# Shaping an antibody Fv against an Asticcacaulis antirestriction protein

The starting design was an antibody Fv that sat across a largely helical face of its target, an antirestriction protein from Asticcacaulis.

Target sequence: MSQALVAAVSPITLIPDEERGSFIPKLLPGVPLIMAENYIFDILSNLCRDYRGGLWNYYRTHNGALYSAPTGYGQMRLMCDGNFFDDEMSEDAAGIVATLFTLSHLSFRYPSDAIATNYEKLREFSYRHPESVLISRAID

Starting design: VH: EVQLVESGGGLIQPGGSLRLSCAASGLTLRSYFMSWVRQAPGKGLEWVSVLDFDGDTSYAGSVKGRFTISRDNSKNTLYLQMNSLRAEDTAVYYCARQGHIHHIRVWGQGTTVTVSS VL: DIQMTQSPSSLSASVGDRVTITCRASQSIYGGLNWYQQKPGKAPKLLIYAASRLRSGVPSRFSGSGSGTDFTLTISSLQPEDFATYYCQQDKNIRSLTFGPGTKVDIK

Folding the sequences together gives this model.
């Protein structure tokens, strides 16, 4: 089987450096840019004691969702209050969790169809993610 | 095990006030969207109010200005202060956890408020 | 606010029957539709979220479908424990989480 048959549809696309400036306004339209950026970081910091900042990648999923994830950590231990989640997941899965929390929380404060749509598409993508069980437990 | 236990219901005259409490165990209320939902006798479910993790709130039009949702993080307890009560506020009041996603996964057993002369 | 309607308001059915309940939103809620079951004297329980996803532990005879404004809950083969009232709820606008009026399923 050729590689071309397997690679017909990629599940995610990395947002290139030249498009990074427009990512957050697309993810969180109507949210002040500085607040939007800080909110995602604060969410992950609250979930992961070992998070110390650094670069994030921005992604678009094949179903049109947007999310961001930290780089350089590999596996991250997330601890979620109230649902007893305490487990490790990849930095990609942790980014999806942090982005889902951000979309959910900010859709309350800054209601918009765009934020609601981003939330719904990312939630649907997360059900098919290789770490879907961990993600589902974390966001429960 | 996550549990929500409501209390503070009772019989009250119109114009009176009550404060409902919802004690949570197995979860930290601060981390979640929390709601009150009520059900009048023989009627359907009616959303009443929601409180987010930052303390921002929203109310159904029928209770806005009369009801106040709040929480005490040190007691892990959600409250509904109900003022200027009316007969149409008669209902079972449920405390509910919305979680980090929008739907309600955990409901309390309910506490009954009866408003009549 | 987003208004929610349900049809029928009540129905009578026998064990083994296929039951279909519909829910309509006054504007698009995409897939932000939840279904709850409530038995007399009890708090509601979540059955289905995101229009079609079963909560863990819900029997596979329950299914949900729809998007946009029109949604359906189906019970493929009604069991004695399924006699209850079923409510839909939209969660697209989390500042006003409106419920449908309910559909009562009674034993025939």
């Amino acid at each position: 089987m050729s590689q071309a048959l397997v690679a017909a549809v990629s599940p995610i696309t990395l947002i290139p450096d030249e498009e990074r400036g427009s990512f957050i306004p697309k993810l969180l339209p109507g949210v002040p840019l500085i607040m939007a950026e800080n909110y995602i970081f604060d969410i992950l910091s609250n979930l992961c004691r070992d998070y110390r900042g650094g670069l994030w990648n921005y992604y678009r999923t094949h179903n049109g969702a947007l999310y961001s994830a930290p780089t350089g950590y590999g596996q991250m231990r997330l601890m979620c209050d109230g649902n007893f989640f305490d487990d490790e997941m990849s930095e990609d899965a942790a980014g999806i969790v942090a982005t889902l929390f951000t979309l959910s929380h900010l859709s309350f404060r800054y209601p918009s169809d765009a934020i609601a749509t981003n939330y719904e598409k990312l939630r649907e993508f997360s059900y098919r993610h290789p770490e879907s069980v961990l993600i589902s437990r974390a966001i429960d | 095990e996550v549990q929500l236990v409501e209390s503070g219901g009772g019989l009250i005259q119109p114009g009176g006030s009550l404060r409902l409490s919802c004690a949570a165990s197995g979860l930290t209320l601060r981390s979640y969207f929390m709601s009150w939902v009520r059900q009048a006798p023989g009627k359907g479910l009616e959303w009443v109010s929601v409180l987010d993790f930052d303390g921002d709130t929203s109310y159904a039009g029928s209770v806005k200005g009369r009801f106040t949702i709040s929480r005490d993080n040190s007691k892990n307890t959600l409250y509904l202060q109900m003022n200027s009560l009316r007969a149409e506020d008669t209902a079972v009041y449920y405390c509910a956890r919305q979680g980090h996603i929008h739907h309600i996964r955990v409901w309390g057993q309910g506490t009954t408020v009866t408003v009549s002369s | 606010d987003i208004q929610m309607t349900q049809s029928p308001s009540s129905l009578s059915a026998s064990v083994g029957d296929r039951v279909t309940i519909t829910c309509r939103a006054s504007q698009s809620i995409y897939g932000g539709l939840n279904w709850y079951q409530q038995k007399p004297g009890k708090a509601p329980k979540l059955l289905i979220y995101a229009a079609s996803r079963l909560r863990s532990g819900v029997p596979s005879r329950f299914s949900g479908s729809g998007s946009g404004t029109d949604f359906t809950l189906t019970i493929s083969s009604l069991q004695p424990e399924d006699f209850a009232t079923y409510y839909c709820q939209q969660d697209k606008n989390i500042r006003s989480l409106t419920f449908g009026p309910g559909t009562k399923v009674d034993i025939k």

All structures and outcomes here came from computational prediction, and real binding may differ. Numbering is sequential along each chain; antibody residues are labelled heavy or light, and all others belong to the target.

Heavy Phe33, Val50 and Asp56 gathered around target Phe108, together with light Ile94 and Arg95. CDR-H3 lay against target Ser104, Tyr119 and Ile139, with its arginines paired to Asp140. CDR-H1 reached the target loop around Gly82, while the light chain followed the helix from Asp113 to Tyr127. Each replacement was made on the best design so far, the template, and judged against it.

## 1. Light I29Y

Light Ile29, in CDR-L1, had no lasting contact with the target. With tyrosine there, the design came out behind in the prediction and was dropped. The ring found no steady partner either, and although some contacts appeared elsewhere, heavy His100 lost target Ile139 and light Lys92 lost Ala116. This position usually supports the loop from within, so extra bulk may have distorted it.

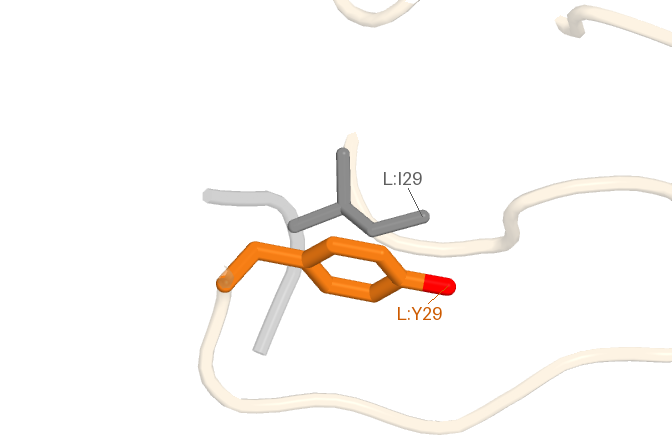
Light I29Y, with the old side chain gray and the new one orange; target residues, blue in other close-ups, are too distant to appear. Only one of the repeated predictions is pictured each time, with dashes for its possible hydrogen bonds; the text follows the consensus of the predictions, so the two can differ.

## 2. Light Y30W

Light Tyr30, in the same loop, rested on target Glu120. Replacing it with tryptophan decreased predicted affinity, so tyrosine stayed. The indole spread over target Asp113, Ala116, Thr117 and Glu120, while light Lys92 came away from Ala116. The larger ring may have been competing with its neighbour for the same surface.

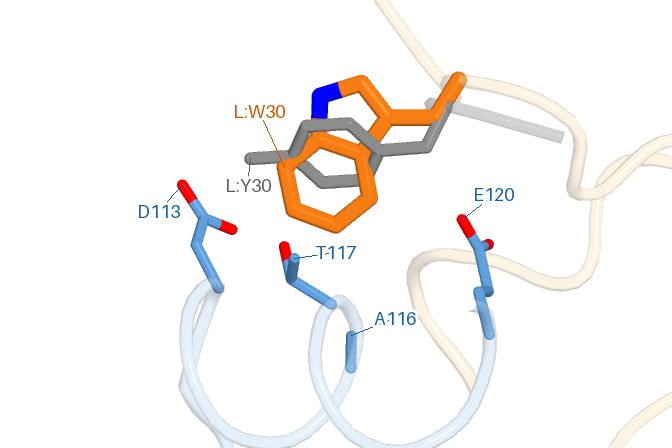
Light Y30W beside target Asp113, Ala116, Thr117 and Glu120.

## 3. Heavy D56E

Heavy Asp56, which leaned on target Phe108 from CDR-H2, was lengthened to glutamate. The design came out about level in the prediction, and the template stood. Glutamate met the same ring and nothing new, so its extra reach apparently went unused.

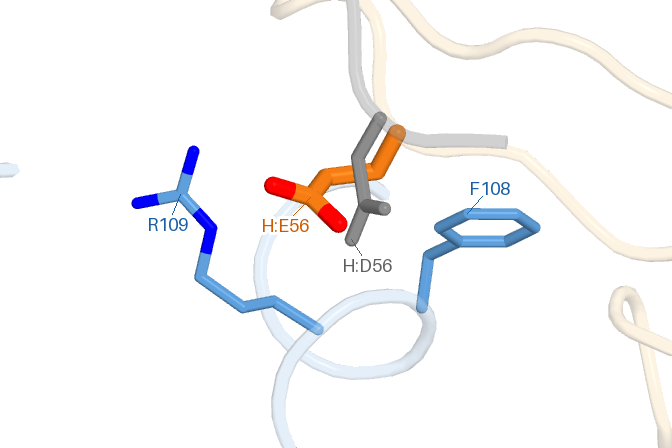
Heavy D56E with target Phe108 and Arg109.

## 4. Heavy H102W

In CDR-H3, heavy His102 hydrogen-bonded to target Ser104 and lay against it and Tyr119. A tryptophan replacement left predicted affinity essentially unchanged and was not kept. It preserved those interactions and also reached target Ser107 and Ala116. There seemed to be room for a larger ring, but little reward for filling it.

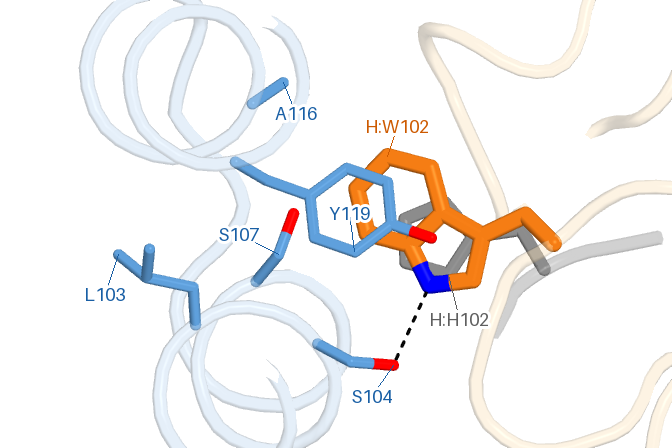
Heavy H102W among target Ser104, Ser107, Ala116 and Tyr119.

## 5. Light G31K

Light Gly31, in CDR-L1, only grazed target Glu120 and Arg123. With lysine in its place, predicted affinity increased, and this design became the template. The lysine itself just brushed target Glu120 and Glu124; elsewhere, light Lys92 gained a hydrogen bond to Thr117 and heavy Phe33 lost His105. A positive charge near the glutamates was plausibly helpful, though no steady salt bridge accounted for the gain.

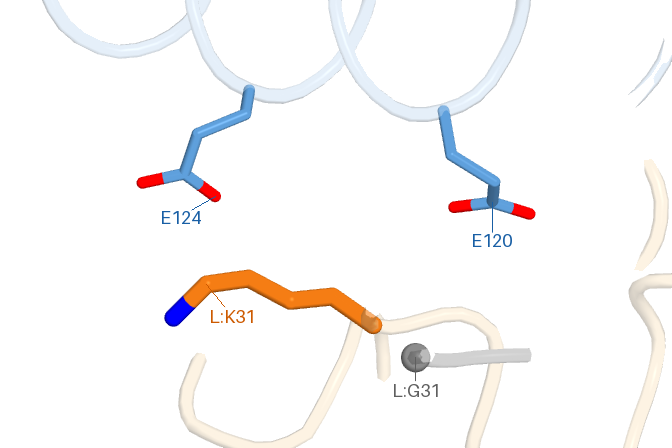
Light G31K near target Glu120 and Glu124.

## 6. Light R95P

Light Arg95, in CDR-L3, lay against target Phe108 and hydrogen-bonded to its backbone. The proline design fell behind in the prediction and was set aside. Proline still touched Phe108 but could not donate the hydrogen bond, and contacts shifted elsewhere, with heavy His102 leaving target Tyr119. The missing bond, a more constrained loop or both could have been responsible.

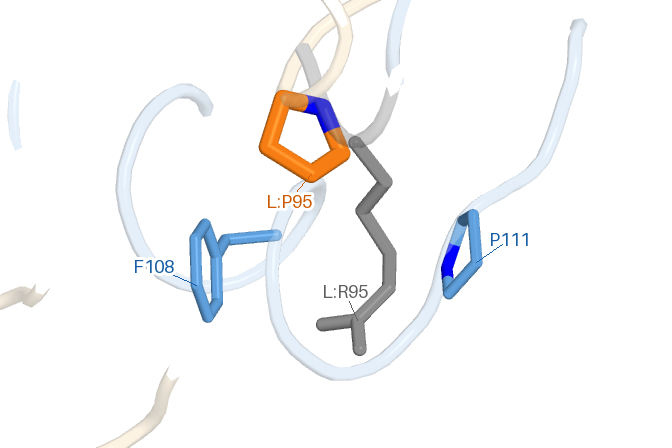
Light R95P with target Phe108 and Pro111.

## 7. Heavy D56L

Heavy Asp56, still against target Phe108, was replaced with leucine, which is similar in shape but nonpolar. Predicted affinity hardly moved, and aspartate was retained. Leucine touched target Arg109 as well as Phe108, and light Arg95 picked up Pro111. The negative charge therefore looked dispensable.

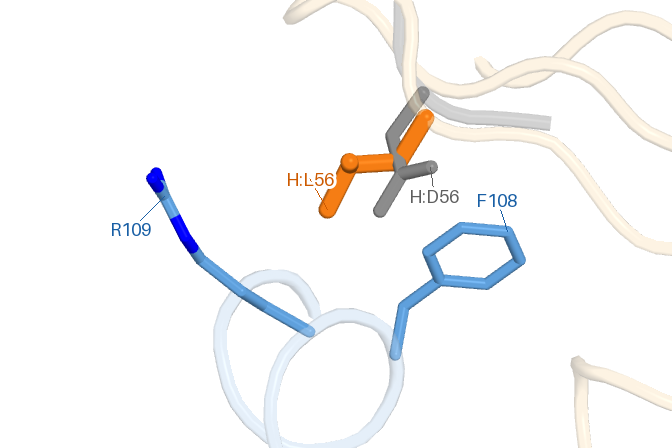
Heavy D56L beside target Phe108 and Arg109.

## 8. Heavy I101Q

Heavy Ile101, in CDR-H3, sat among target Tyr119, Arg123 and Ile139. Glutamine put the design far ahead in the prediction, and it was carried forward.

The new residue stayed against target Ile139 and hydrogen-bonded to Asp140, while its backbone bonded to Arg123 and to the backbone of Ile139. Next door, heavy His100 gained a hydrogen bond to target His105, which heavy Phe33 also touched again. The site around the target's C-terminus offered polar partners that an isoleucine side chain could not satisfy. The amide probably suited it better and helped the loop settle.

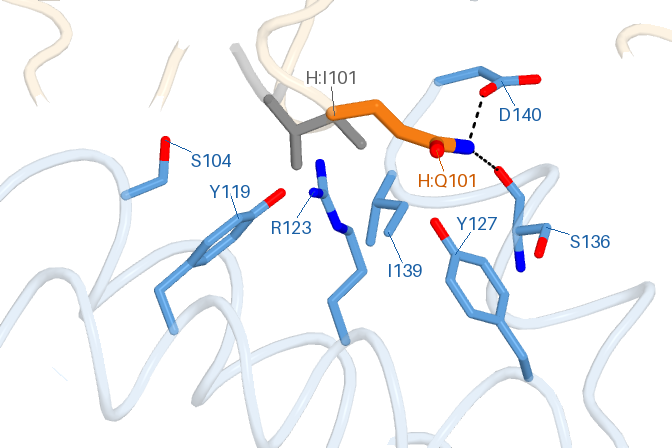
Heavy I101Q amid target Tyr119, Arg123, Tyr127, Ile139 and Asp140.

## 9. Heavy G26A

Heavy Gly26, in CDR-H1, made only glancing contact with target Phe84. Alanine made no appreciable difference to the prediction and was not adopted. Its methyl group did settle on Phe84, but so small a contact at the rim presumably added little.

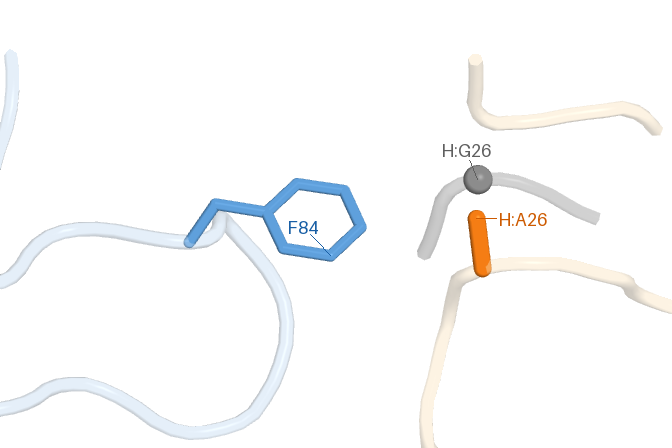
Heavy G26A next to target Phe84.

## 10. Light R53P

In the template, light Arg53 of CDR-L2 rested on target Tyr127, close to the like charge of Arg128. The proline design came out roughly even in the prediction, leaving the template as it was. Proline kept the Tyr127 contact and removed the charge, but hydrogen bonds from heavy Tyr32 to target Asn83 and heavy Gln101 to Ile139 disappeared. Light Tyr30 gained one to Glu124, so the changes may have cancelled.

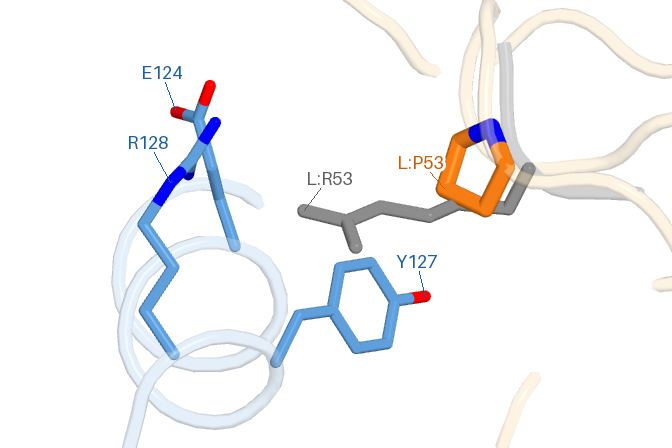
Light R53P with target Glu124, Tyr127 and Arg128.

## 11. Light R53K

The same light Arg53, lying on target Tyr127, was next replaced with lysine. Predicted affinity stayed about the same, and arginine remained. Lysine touched Tyr127 without the close approach to target Arg128. Since arginine, proline and lysine fared alike, side-chain identity seemed to matter little here.

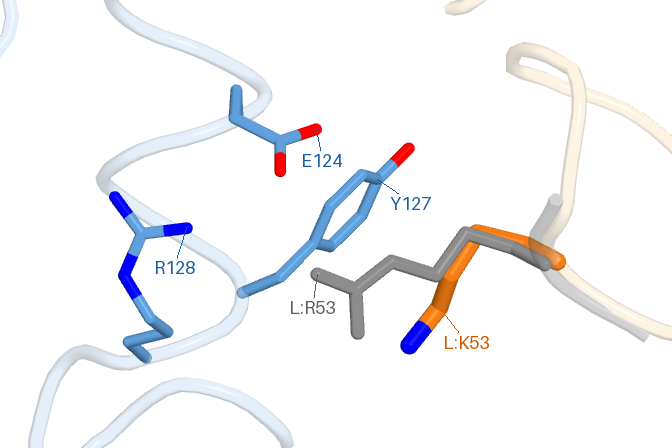
Light R53K near target Glu124, Tyr127 and Arg128.

## 12. Light G32T

Light Gly32, in CDR-L1, hydrogen-bonded through its backbone to target Glu120. Predicted affinity decreased with threonine, so glycine was kept. Threonine pressed against Glu120, but the backbone bonds to that glutamate from light positions 31 and 32 were lost, as was the bond from heavy Gln101 to target Asp140. The branched side chain probably kept the carboxylate from approaching the loop backbone.

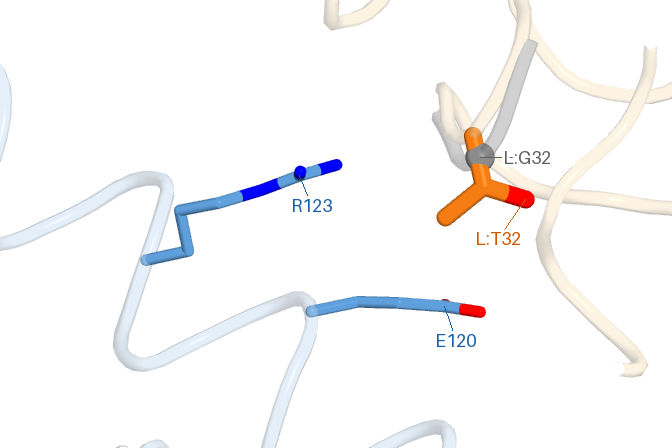
Light G32T beside target Glu120 and Arg123.

## 13. Heavy D56R

Arginine reversed the charge of heavy Asp56, the CDR-H2 residue flanking target Phe108. The design was on a par with the template in the prediction and went no further. Arginine touched target Phe108 and Arg109 despite the latter's like charge. Heavy Arg97 gained a salt bridge to target Asp140, while heavy Gln101 lost its bond there. Acidic, nonpolar and basic residues had all fared similarly at heavy 56, suggesting a permissive position.

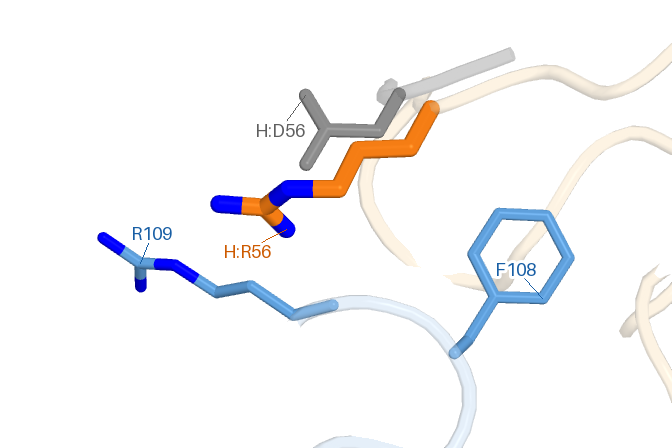
Heavy D56R with target Phe108 and Arg109.

## 14. Light K92F

Light Lys92, in CDR-L3, formed a salt bridge with target Asp113, hydrogen-bonded to Thr117 and lay along Ala116, Thr117 and Glu120. Phenylalanine increased predicted affinity, giving a new template. The ring covered that same stretch without the polar bonds, while light Gln27 took up a hydrogen bond to target Asp113 and light Tyr30 reached Thr117. The small Ala116 likely left a shallow surface better suited to a flat ring than to a flexible lysine.

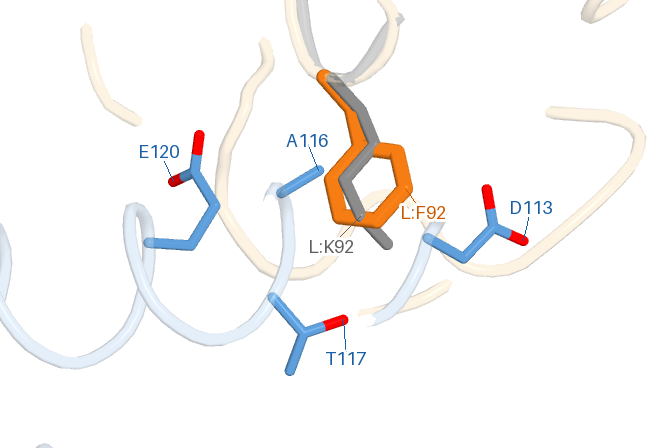
Light K92F against target Asp113, Ala116, Thr117 and Glu120.

## 15. Light F92S

Light Phe92, now covering target Asp113, Ala116, Thr117 and Glu120, was replaced with serine. This design came out far behind in the prediction, and phenylalanine stayed. Serine hydrogen-bonded to Glu120 but gave up the packing along the helix, and light Tyr30 lost target Thr117. Together with the lysine result, this suggested that covering the patch mattered more than making polar bonds to it.

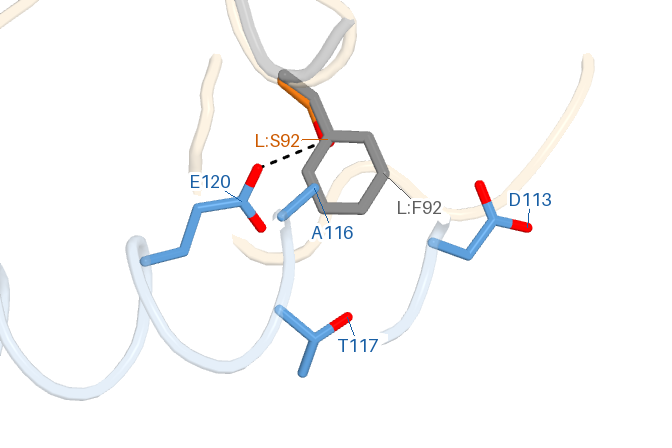
Light F92S with target Asp113, Ala116, Thr117 and Glu120.

## 16. Heavy V50Y

Heavy Val50, in CDR-H2, formed part of the cradle for target Phe108. Tyrosine there decreased predicted affinity and was discarded. It still met Phe108, but heavy Asp56 no longer did, and heavy Tyr32 traded its hydrogen bonds to the backbone of target Gly82 and Asn83 for the backbone of Asp140. The larger residue may have crowded the cradle and shifted how the target sat.

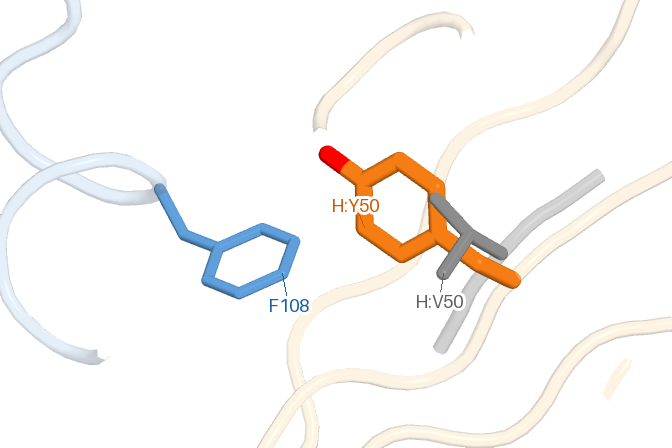
Heavy V50Y next to target Phe108.

## 17. Heavy L27S

Heavy Leu27, in CDR-H1, scarcely reached target Gly82. With serine, predicted affinity was much as before, and the template was retained. Serine hydrogen-bonded to the Gly82 backbone and touched target Phe84. As at heavy 26, added contact with this edge of the site seemed to count for little.

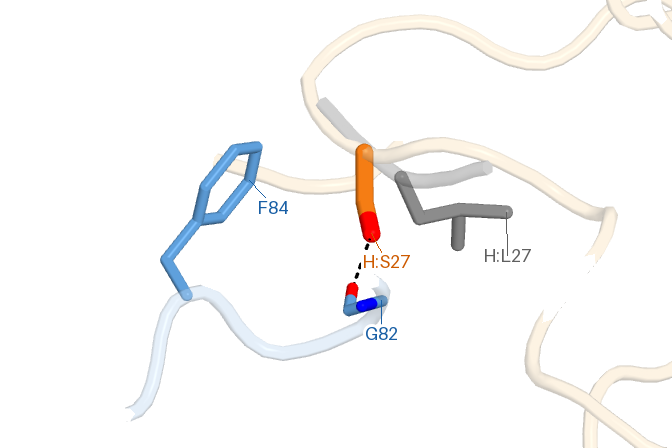
Heavy L27S near target Gly82 and Phe84.

## The final design and what the predictions favored

The best overall was design 14, carrying light G31K + heavy I101Q + light K92F. It came out far ahead of the start in the prediction, and its interface was modelled with confidence.

Final design: VH: EVQLVESGGGLIQPGGSLRLSCAASGLTLRSYFMSWVRQAPGKGLEWVSVLDFDGDTSYAGSVKGRFTISRDNSKNTLYLQMNSLRAEDTAVYYCARQGHQHHIRVWGQGTTVTVSS VL: DIQMTQSPSSLSASVGDRVTITCRASQSIYKGLNWYQQKPGKAPKLLIYAASRLRSGVPSRFSGSGSGTDFTLTISSLQPEDFATYYCQQDFNIRSLTFGPGTKVDIK

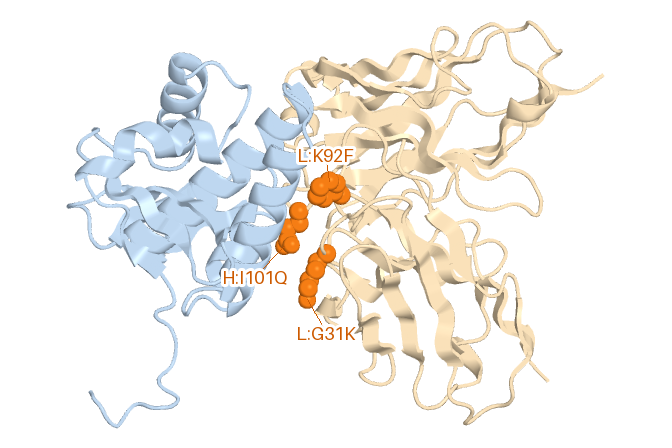
The final complex, with the target pale blue, the antibody pale orange and the side chains that differ from the start as orange spheres.

The predictions favored a polar CDR-H3 against the target's C-terminus. Glutamine at heavy 101 gave the largest step and, in the final model, hydrogen-bonded to target Arg123, Tyr127, Ile139 and Asp140. On either side, heavy His100 and His102 bonded to target His105 and Ser104, respectively.

Along the target helix, they favored an aromatic ring at light 92 over Ala116 and Thr117, lysine at light 31 near Glu124, and glycine at light 32 with its backbone open to Glu120. Around target Phe108, they preferred a compact valine at heavy 50 and a hydrogen-bonding arginine at light 95. Heavy 26, 27, 56 and 102 and light 53 tolerated the replacements tried without benefiting.

By these predictions, the things to avoid were added bulk at light 29, 30 or 32 or heavy 50, proline at light 95 and, above all, a small polar residue such as serine at light 92.